# Fitting a minibinder to a Sutterella flavodoxin-like protein

How can a small helical protein hold on to a surface that is partly charged and partly oily? The target, a flavodoxin-like fold domain-containing protein from Sutterella sp., presents acidic side chains beside leucines on a helix, with aromatic and polar groups in the surrounding loops. A binder must cover nonpolar surface while leaving polar groups access to water or to a suitable partner.

Target sequence: MLSGRYTVEKHFPVRLRASKNDFNDWNLMPQILFVQSTPPTTNTRDEHGTIARKMARKLKEAVRGRGAHVVDRDIATRPPCLVDAYWKDAARRHAAERTAAQKSRLRESDELVDEVLLSDVIVVTCPEYGYGTPAPLNAWLDNLVRPGCTYTVNERNPDVVYGLLHNKKVVVLMSGEDEKQDKAGEAIRKRFSDLGVRNFELVKMKLAPQDDPDIRQQKWDQTQNRILTVAKGIQSRWGRAA

Starting binder, 70 residues in three helices: LRKFTAEDRERHFRKGSKLLLGLYWRAEEAGDRDLAEQAMDLNIELETAPSSEDFKEVFRASAALVALNS

Here is the predicted structure of the unmutated complex.
Amino acid sequence: MLSGRYTVEKHFPVRLRASKNDFNDWNLMPQILFVQSTPPTTNTRDEHGTIARKMARKLKEAVRGRGAHVVDRDIATRPPCLVDAYWKDAARRHAAERTAAQKSRLRESDELVDEVLLSDVIVVTCPEYGYGTPAPLNAWLDNLVRPGCTYTVNERNPDVVYGLLHNKKVVVLMSGEDEKQDKAGEAIRKRFSDLGVRNFELVKMKLAPQDDPDIRQQKWDQTQNRILTVAKGIQSRWGRAA
Amino acid sequence: LRKFTAEDRERHFRKGSKLLLGLYWRAEEAGDRDLAEQAMDLNIELETAPSSEDFKEVFRASAALVALNS
């Protein structure tokens, strides 16, 4: 059997139909990007950040045990640079026409975009304290808004944006107060929806300040089961040996 | 700062090439010769990119083409 690589043969299509995609020639494992947006653990008042990191560790262990390739991005300790008008002008210019300064300005954004494009699933940790999306996460999301990479515009109606990430799953892992409204989760969903993501899952552990240890353990057990179900769903969707 | 290793490149080539060849077959079945040619040209460029920087540029273009036609 010929490998999946292109050869000098000019009628490549026949070989593609007959052999290259047969069976497991390319054993593709899912790649999962873990974006850590939670504050450092040294803050004793950061219970929800600590729980969100614990949730991420549990999911990471579960998907690694199923063969996923894990990539980590810590934006809490190293937040991405803020985008500005110069960045936006550089991003909108055709890549071949960018100046060296423009290319340099986009280097961090290129790296963040490449991490997302190479991943099947993006997992974001996000503590919820009753306010919107954390500033580092907003900066990370802003750096992802790249014409020609994560979205494109309709030539006939430039107000219409086509998101390019529609084959990806986003999972948000959140710990927060037992509140009726999830402002951060909805904001994150909206930002990814604008880039074409439709497979979005929020896993939130809701804690009341006075929950006793038995209730906290029960809530953690339920959250753990939900995380394991998410890991199984990832395996079912992306874990097929090719 | 994470380095882009030869192992990373091979893994990403395999993913990108599978998507591009899938697009190639769909374009051939639909009789869209221009799209089929674009998919195959990107597949060759992805395999033969002379640097990690060039590889990543081709990968971004490949992902965009596949997404627009899925």

All structures and binding effects described here are computed predictions, not measurements. Each trial makes one edit to the binder and compares it with the baseline, the best design up to that point.

## Trial 1

Is arginine 60 to asparagine predicted to be good or bad for binding?

Result: Bad, by a large margin. From the binder's third helix, Arg60 forms salt bridges with target Asp110 and Asp114 and rests against Leu117 and Cys149. With Asn60, the binder has no reliable placement. Asparagine is short and neutral, so it probably can neither span this patch nor balance its negative charge.

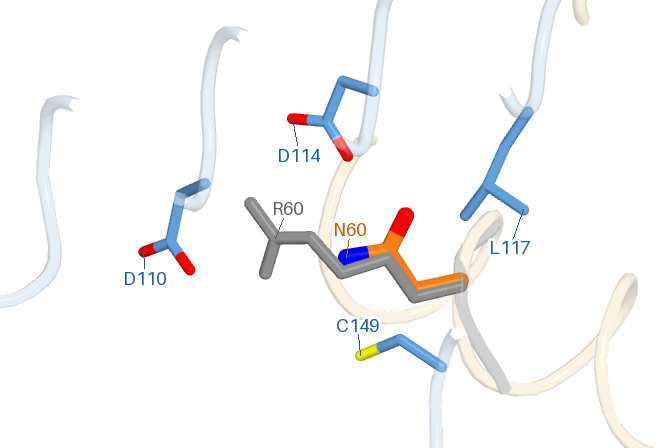
Arginine 60 to asparagine, overlaid on the baseline pose, with the old side chain gray, the new one orange, and target Asp110, Asp114, Leu117 and Cys149 blue. These views use one predicted model apiece and draw its polar contacts as dashes; some don't hold up in repeat predictions, and the text doesn't count them.

## Trial 2

Is the leucine 68 to alanine variant a stronger or weaker binder than the baseline in the model?

Result: Much weaker. Leu68, near the end of the third helix, lies against target Leu164, which Ala68 only grazes. The binder shifts, and its Ser70 loses a hydrogen bond to target His166. The larger nonpolar side chain seems to hold this end of the helix in place.

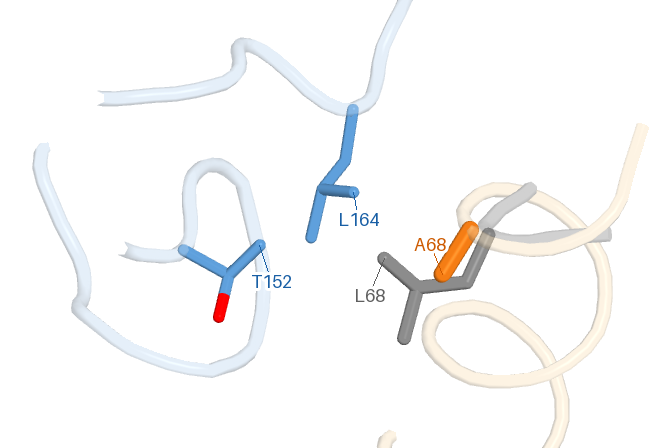
Leucine 68 to alanine, with target Thr152 and Leu164.

## Trial 3

Does lysine 18 to leucine favor or disfavor predicted binding?

Result: Neither, it seems. In the first helix, both side chains lean on target Trp26 and Leu28. Leucine removes a positive charge near target Arg240, but the binder moves and its Lys15 loses a hydrogen bond to the backbone of target Leu118. These effects may cancel, and the baseline keeps Lys18.

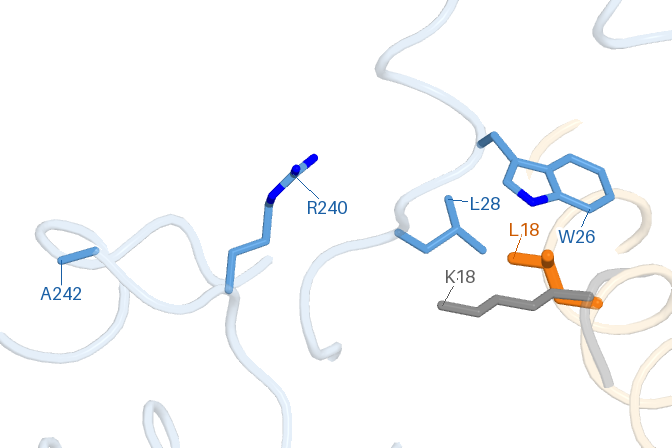
Lysine 18 to leucine, with target Trp26, Leu28, Arg240 and Ala242.

## Trial 4

How does the alanine 67 to phenylalanine variant compare with the baseline in predicted affinity?

Result: It falls far short. Ala67, in the third helix, nestles against target Leu164 while its backbone hydrogen-bonds to His166. The Phe67 variant yields no trustworthy complex. Where the backbone comes this close to the target, there is probably no room for an aromatic ring.

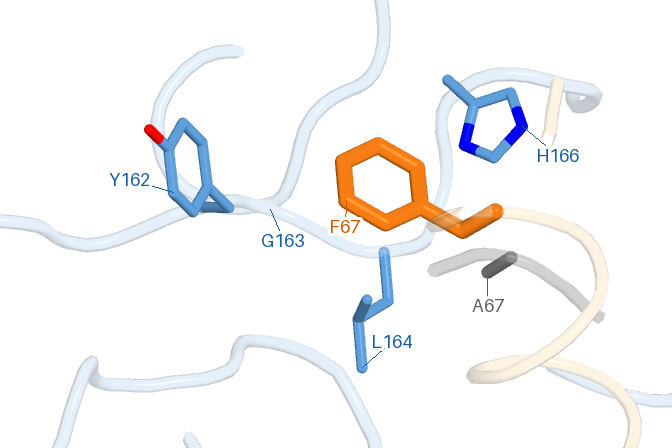
Alanine 67 to phenylalanine, with target Tyr162, Gly163, Leu164 and His166.

## Trial 5

Will glutamate 29 to glutamine let the binder engage the target more strongly in the model?

Result: No, far less strongly. Glu29, in the first helix, has no persistent target contact in the baseline, yet with Gln29 the binding arrangement becomes uncertain. The edit keeps the shape and removes a negative charge, but the baseline's contacts do not explain why that matters.

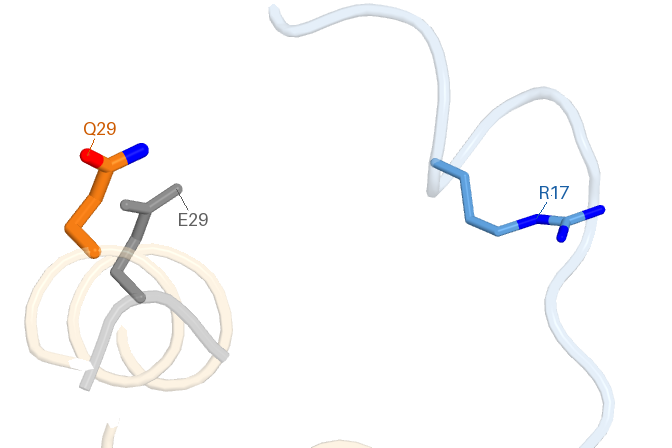
Glutamate 29 to glutamine, with target Arg17.

## Trial 6

Would leucine 21 to glutamine hurt the binder's predicted grip?

Result: No, it should hold steady. Leu21, in the first helix, touches target Leu16, whereas Gln21 meets Phe12 in a shifted pose. Binder Tyr24 and Asn43 also reach Phe12, while Ser17 leaves target Trp26 and Lys18 leaves target Leu28. The binder appears to trade one set of contacts for a comparable one, and Leu21 stays.

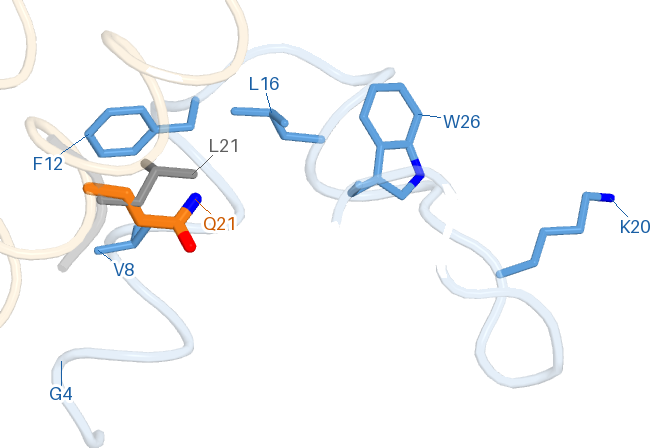
Leucine 21 to glutamine, with target residues including Phe12, Leu16 and Trp26.

## Trial 7

Good or bad for modelled binding: lysine 56 to arginine?

Result: Good. Lys56, in the third helix, merely rests against target Asp114, whereas Arg56 forms a salt bridge with it. Arginine's longer reach and broad charged tip likely suit the carboxylate better. The pose also shifts: binder Leu1 settles against target Arg107, Glu108 and Glu111, and binder Arg11 loses its hydrogen bond to target Gln31. Arg56 joins the baseline.

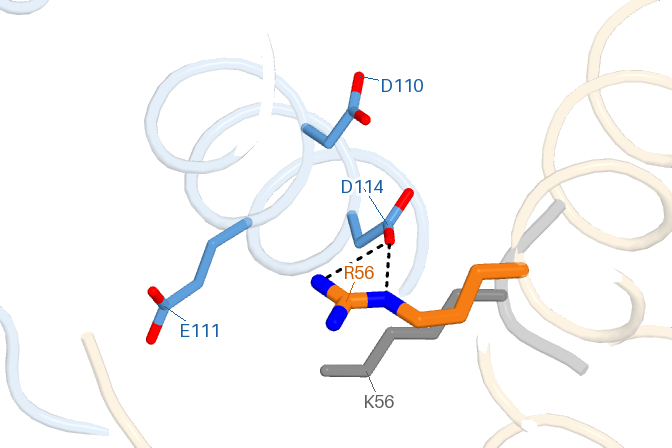
Lysine 56 to arginine, with target Asp110, Glu111 and Asp114.

## Trial 8

Is the glycine 16 to alanine variant expected to bind more strongly or more weakly than the baseline?

Result: More strongly. Neither residue makes lasting contact with the target, so the interface offers no direct explanation. Alanine favors helices more than flexible glycine does, and it may steady the first helix between Lys15 and Ser17, binder residues that do meet the target. Ala16 is carried forward.

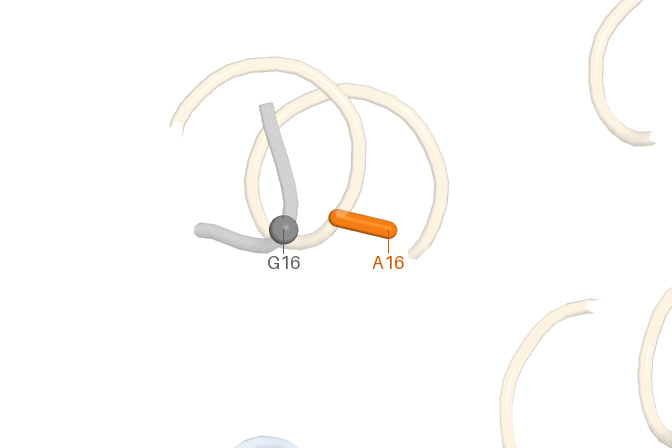
Glycine 16 to alanine, with no target residue near enough to be drawn.

## Trial 9

In the prediction, does aspartate 54 to alanine favor binding or disfavor it?

Result: Neither, apparently. This third-helix position has no regular target contact with either side chain. Elsewhere, binder Lys18 gains contact with target Trp26, without an evident benefit. The charge at 54 seems to matter little, and the edit is not kept.

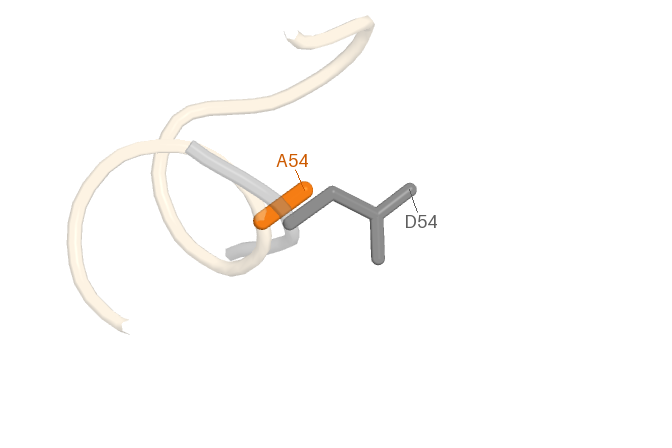
Aspartate 54 to alanine, with no target residue within drawing range.

## Trial 10

How does the computed affinity of the leucine 20 to tyrosine variant compare with the baseline's?

Result: It is far lower. Leu20, in the first helix, only brushes target Phe12, and Tyr20 has no consistent contact. The binder moves, gaining hydrogen bonds to target Gln31 but losing packing against target Leu117, Leu118 and Leu164. Such distant losses suggest that leucine helps set the arrangement of the binder's helices.

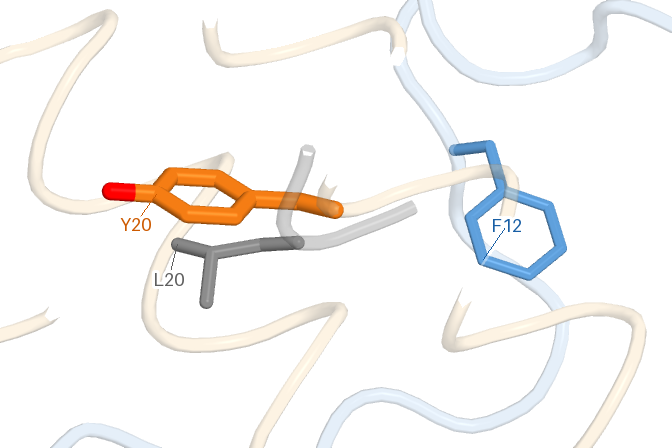
Leucine 20 to tyrosine, with target Phe12.

## Trial 11

Is leucine 20 to arginine predicted to make the binder engage more strongly?

Result: No, less strongly. Arg20 gives up leucine's light touch on target Phe12. Binder Glu53 gains a salt bridge with target Lys103, but binder Arg60 loses packing on target Asp114, and binder Ser70 loses a hydrogen bond to target Asn167. Both replacements at 20 are larger and more polar than leucine, so the position may need a compact nonpolar side chain.

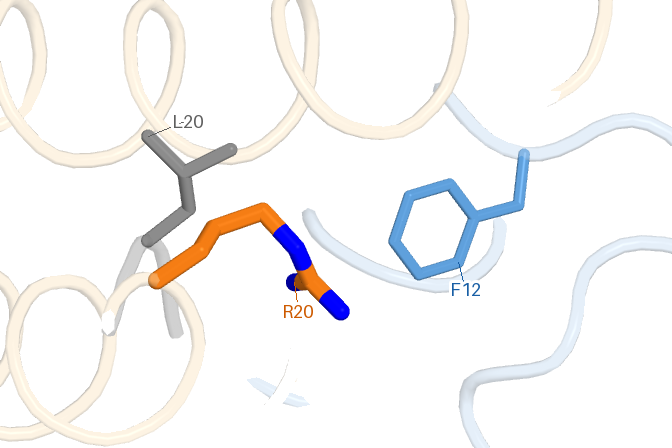
Leucine 20 to arginine, with target Phe12.

## Trial 12

Would tryptophan 25 to arginine hurt the modelled grip on the target?

Result: Yes, it would weaken it greatly. Trp25, in the first helix, skims target Val8 and Lys20, while Arg25 lies against Phe23. The binder repositions, bringing its Leu42, Val58 and Ala61 onto target Tyr6 and breaking a salt bridge from its Arg2 to target Glu115. Tryptophan's light contacts hardly explain so large a loss; its ring may help maintain the binder's shape or orientation.

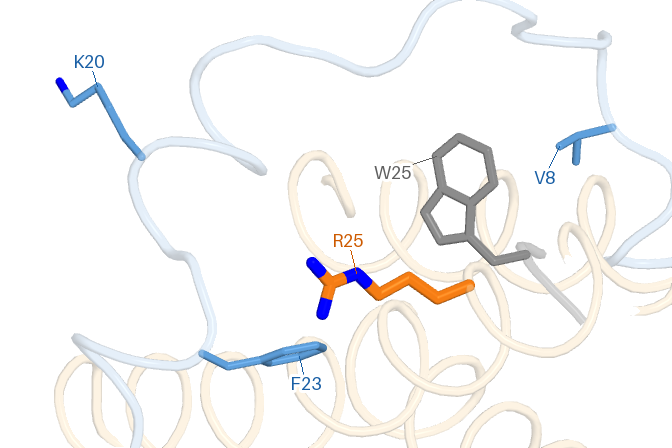
Tryptophan 25 to arginine, with target Val8, Lys20 and Phe23.

## Trial 13

Is tyrosine 24 to aspartate good or bad for predicted binding?

Result: Bad. Tyr24, in the first helix, covers target Val8 and Phe12. Asp24 instead forms a salt bridge with target Arg15, and the pose changes. The new charge pair apparently does not repay the lost nonpolar contact, and aspartate is also a poor helix former.

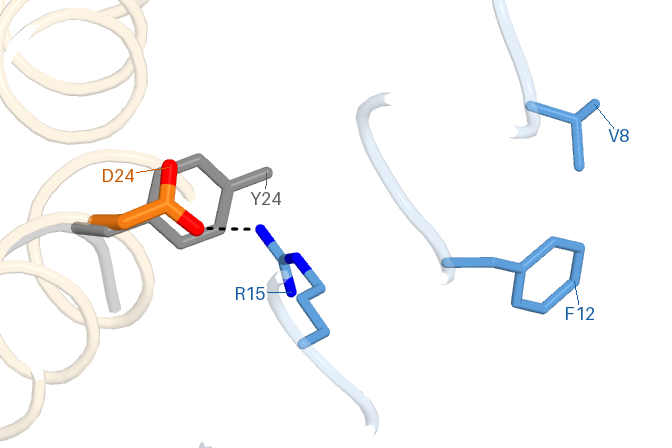
Tyrosine 24 to aspartate, with target Val8, Phe12 and Arg15.

## Trial 14

Is the alanine 63 to methionine variant a stronger or weaker predicted binder than the baseline?

Result: Stronger. Both residues contact target Leu117 from the third helix, but long, flexible methionine can plausibly cover more of it. The first helix gains too: binder Lys15 hydrogen-bonds to the backbone of target Leu118, and binder Lys18 lies against target Trp26 and hydrogen-bonds to its backbone. Met63 enters the baseline.

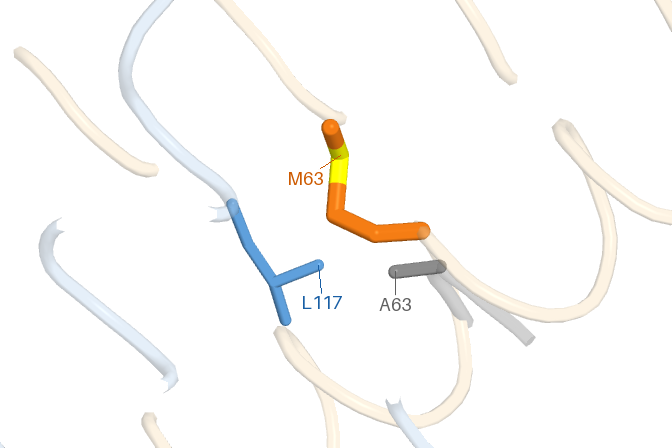
Alanine 63 to methionine, with target Leu117.

## Trial 15

Does arginine 2 to lysine favor or disfavor computed binding?

Result: Neither, it seems. In the binder's opening loop, both residues hydrogen-bond through their backbone to target Glu111. Lys2 adds packing on Glu111 and a salt bridge with Glu115, but also approaches the positive charge of target Arg73. Attraction and repulsion may offset each other, and Arg2 remains.

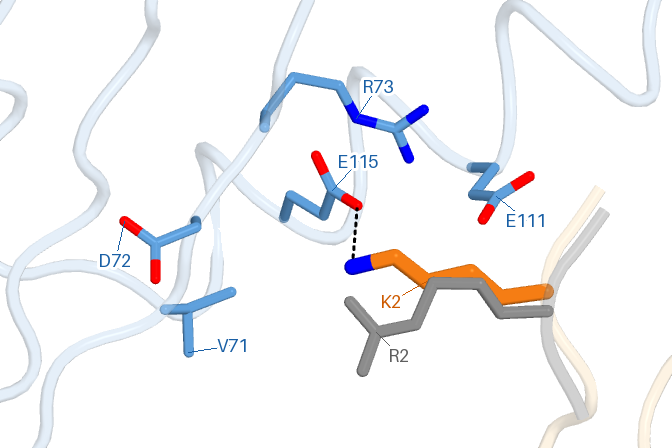
Arginine 2 to lysine, with target residues including Arg73, Glu111 and Glu115.

## Trial 16

How does the phenylalanine 59 to glutamate variant compare with the baseline in expected affinity?

Result: It falls well behind, with a large loss. Phe59 extends from the third helix onto target Asp114, Leu117 and Leu118. With Glu59, no dependable pose emerges. A carboxylate here would face oily leucines and another negative charge, a likely mismatch on both counts.

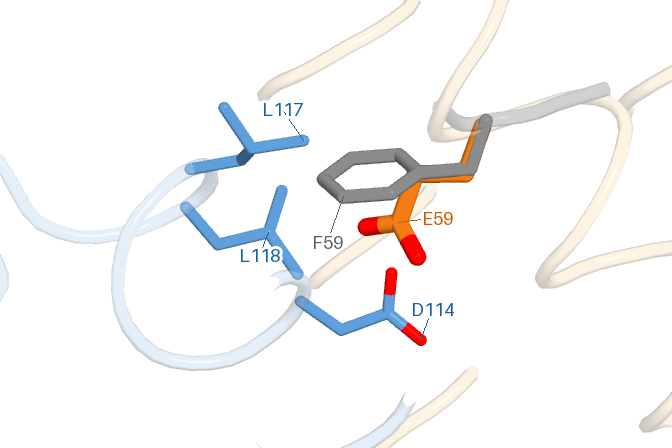
Phenylalanine 59 to glutamate, with target Asp114, Leu117 and Leu118.

## Trial 17

Will arginine 14 to alanine let the binder engage more strongly in the prediction?

Result: No, about as strongly. Arg14, in the first helix, touches target Leu28, while Ala14 touches Asn27. As the pose shifts, binder Glu10 and Arg11 take over contact with target Trp26 from binder Ser17 and Lys18. This stretch seems to have several comparable ways to sit, and the baseline keeps Arg14.

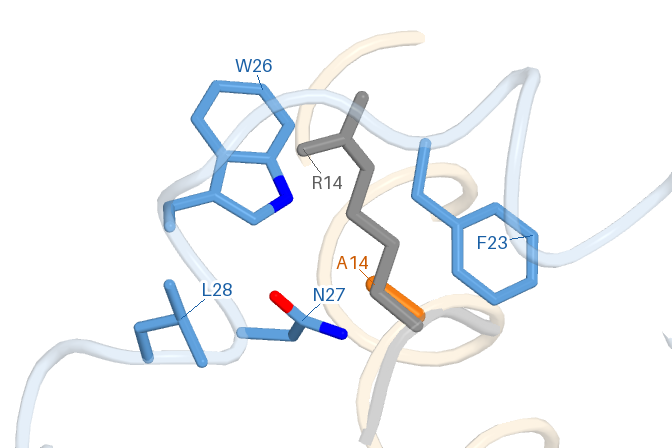
Arginine 14 to alanine, with target Phe23, Trp26, Asn27 and Leu28.

## The best design

The best design comes from trial 14 and combines lysine 56 to arginine, glycine 16 to alanine and alanine 63 to methionine. It is predicted to bind far better than the starting binder, with a confidently modelled interface.

Final sequence: LRKFTAEDRERHFRKASKLLLGLYWRAEEAGDRDLAEQAMDLNIELETAPSSEDFREVFRASMALVALNS

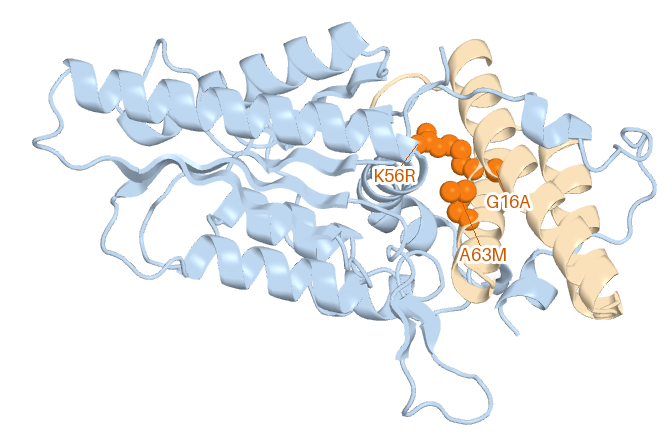
The whole final complex, with the target pale blue, the binder pale orange, and side chains that differ from the start as orange spheres.

## What this target wants from a binder

The predictions favor a third helix that matches the target's neighboring acidic and oily patches. Arginines at binder positions 56 and 60 pair with target Asp114, and Arg60 also pairs with Asp110. Nonpolar Phe59 and Met63 cover target Leu117, with Phe59 extending to Leu118. At target Leu164, the preferred combination is a small residue at binder position 67 and a larger hydrophobic one at 68.

In the first helix, the predictions favor alanine over glycine at 16, leucine at 20, and the aromatic Tyr24 and Trp25. They also favor keeping Glu29, which forms a salt bridge with target Lys20 in the final model. Binder positions 2, 14, 18, 21 and 54 each tolerate the one replacement tried.

The changes to avoid, by these predictions, are a short neutral residue at 60, an acid at 59 or 24, bulk at 67, a trimmed side chain at 68, larger polar groups at 20, arginine at 25 and loss of the charge at 29.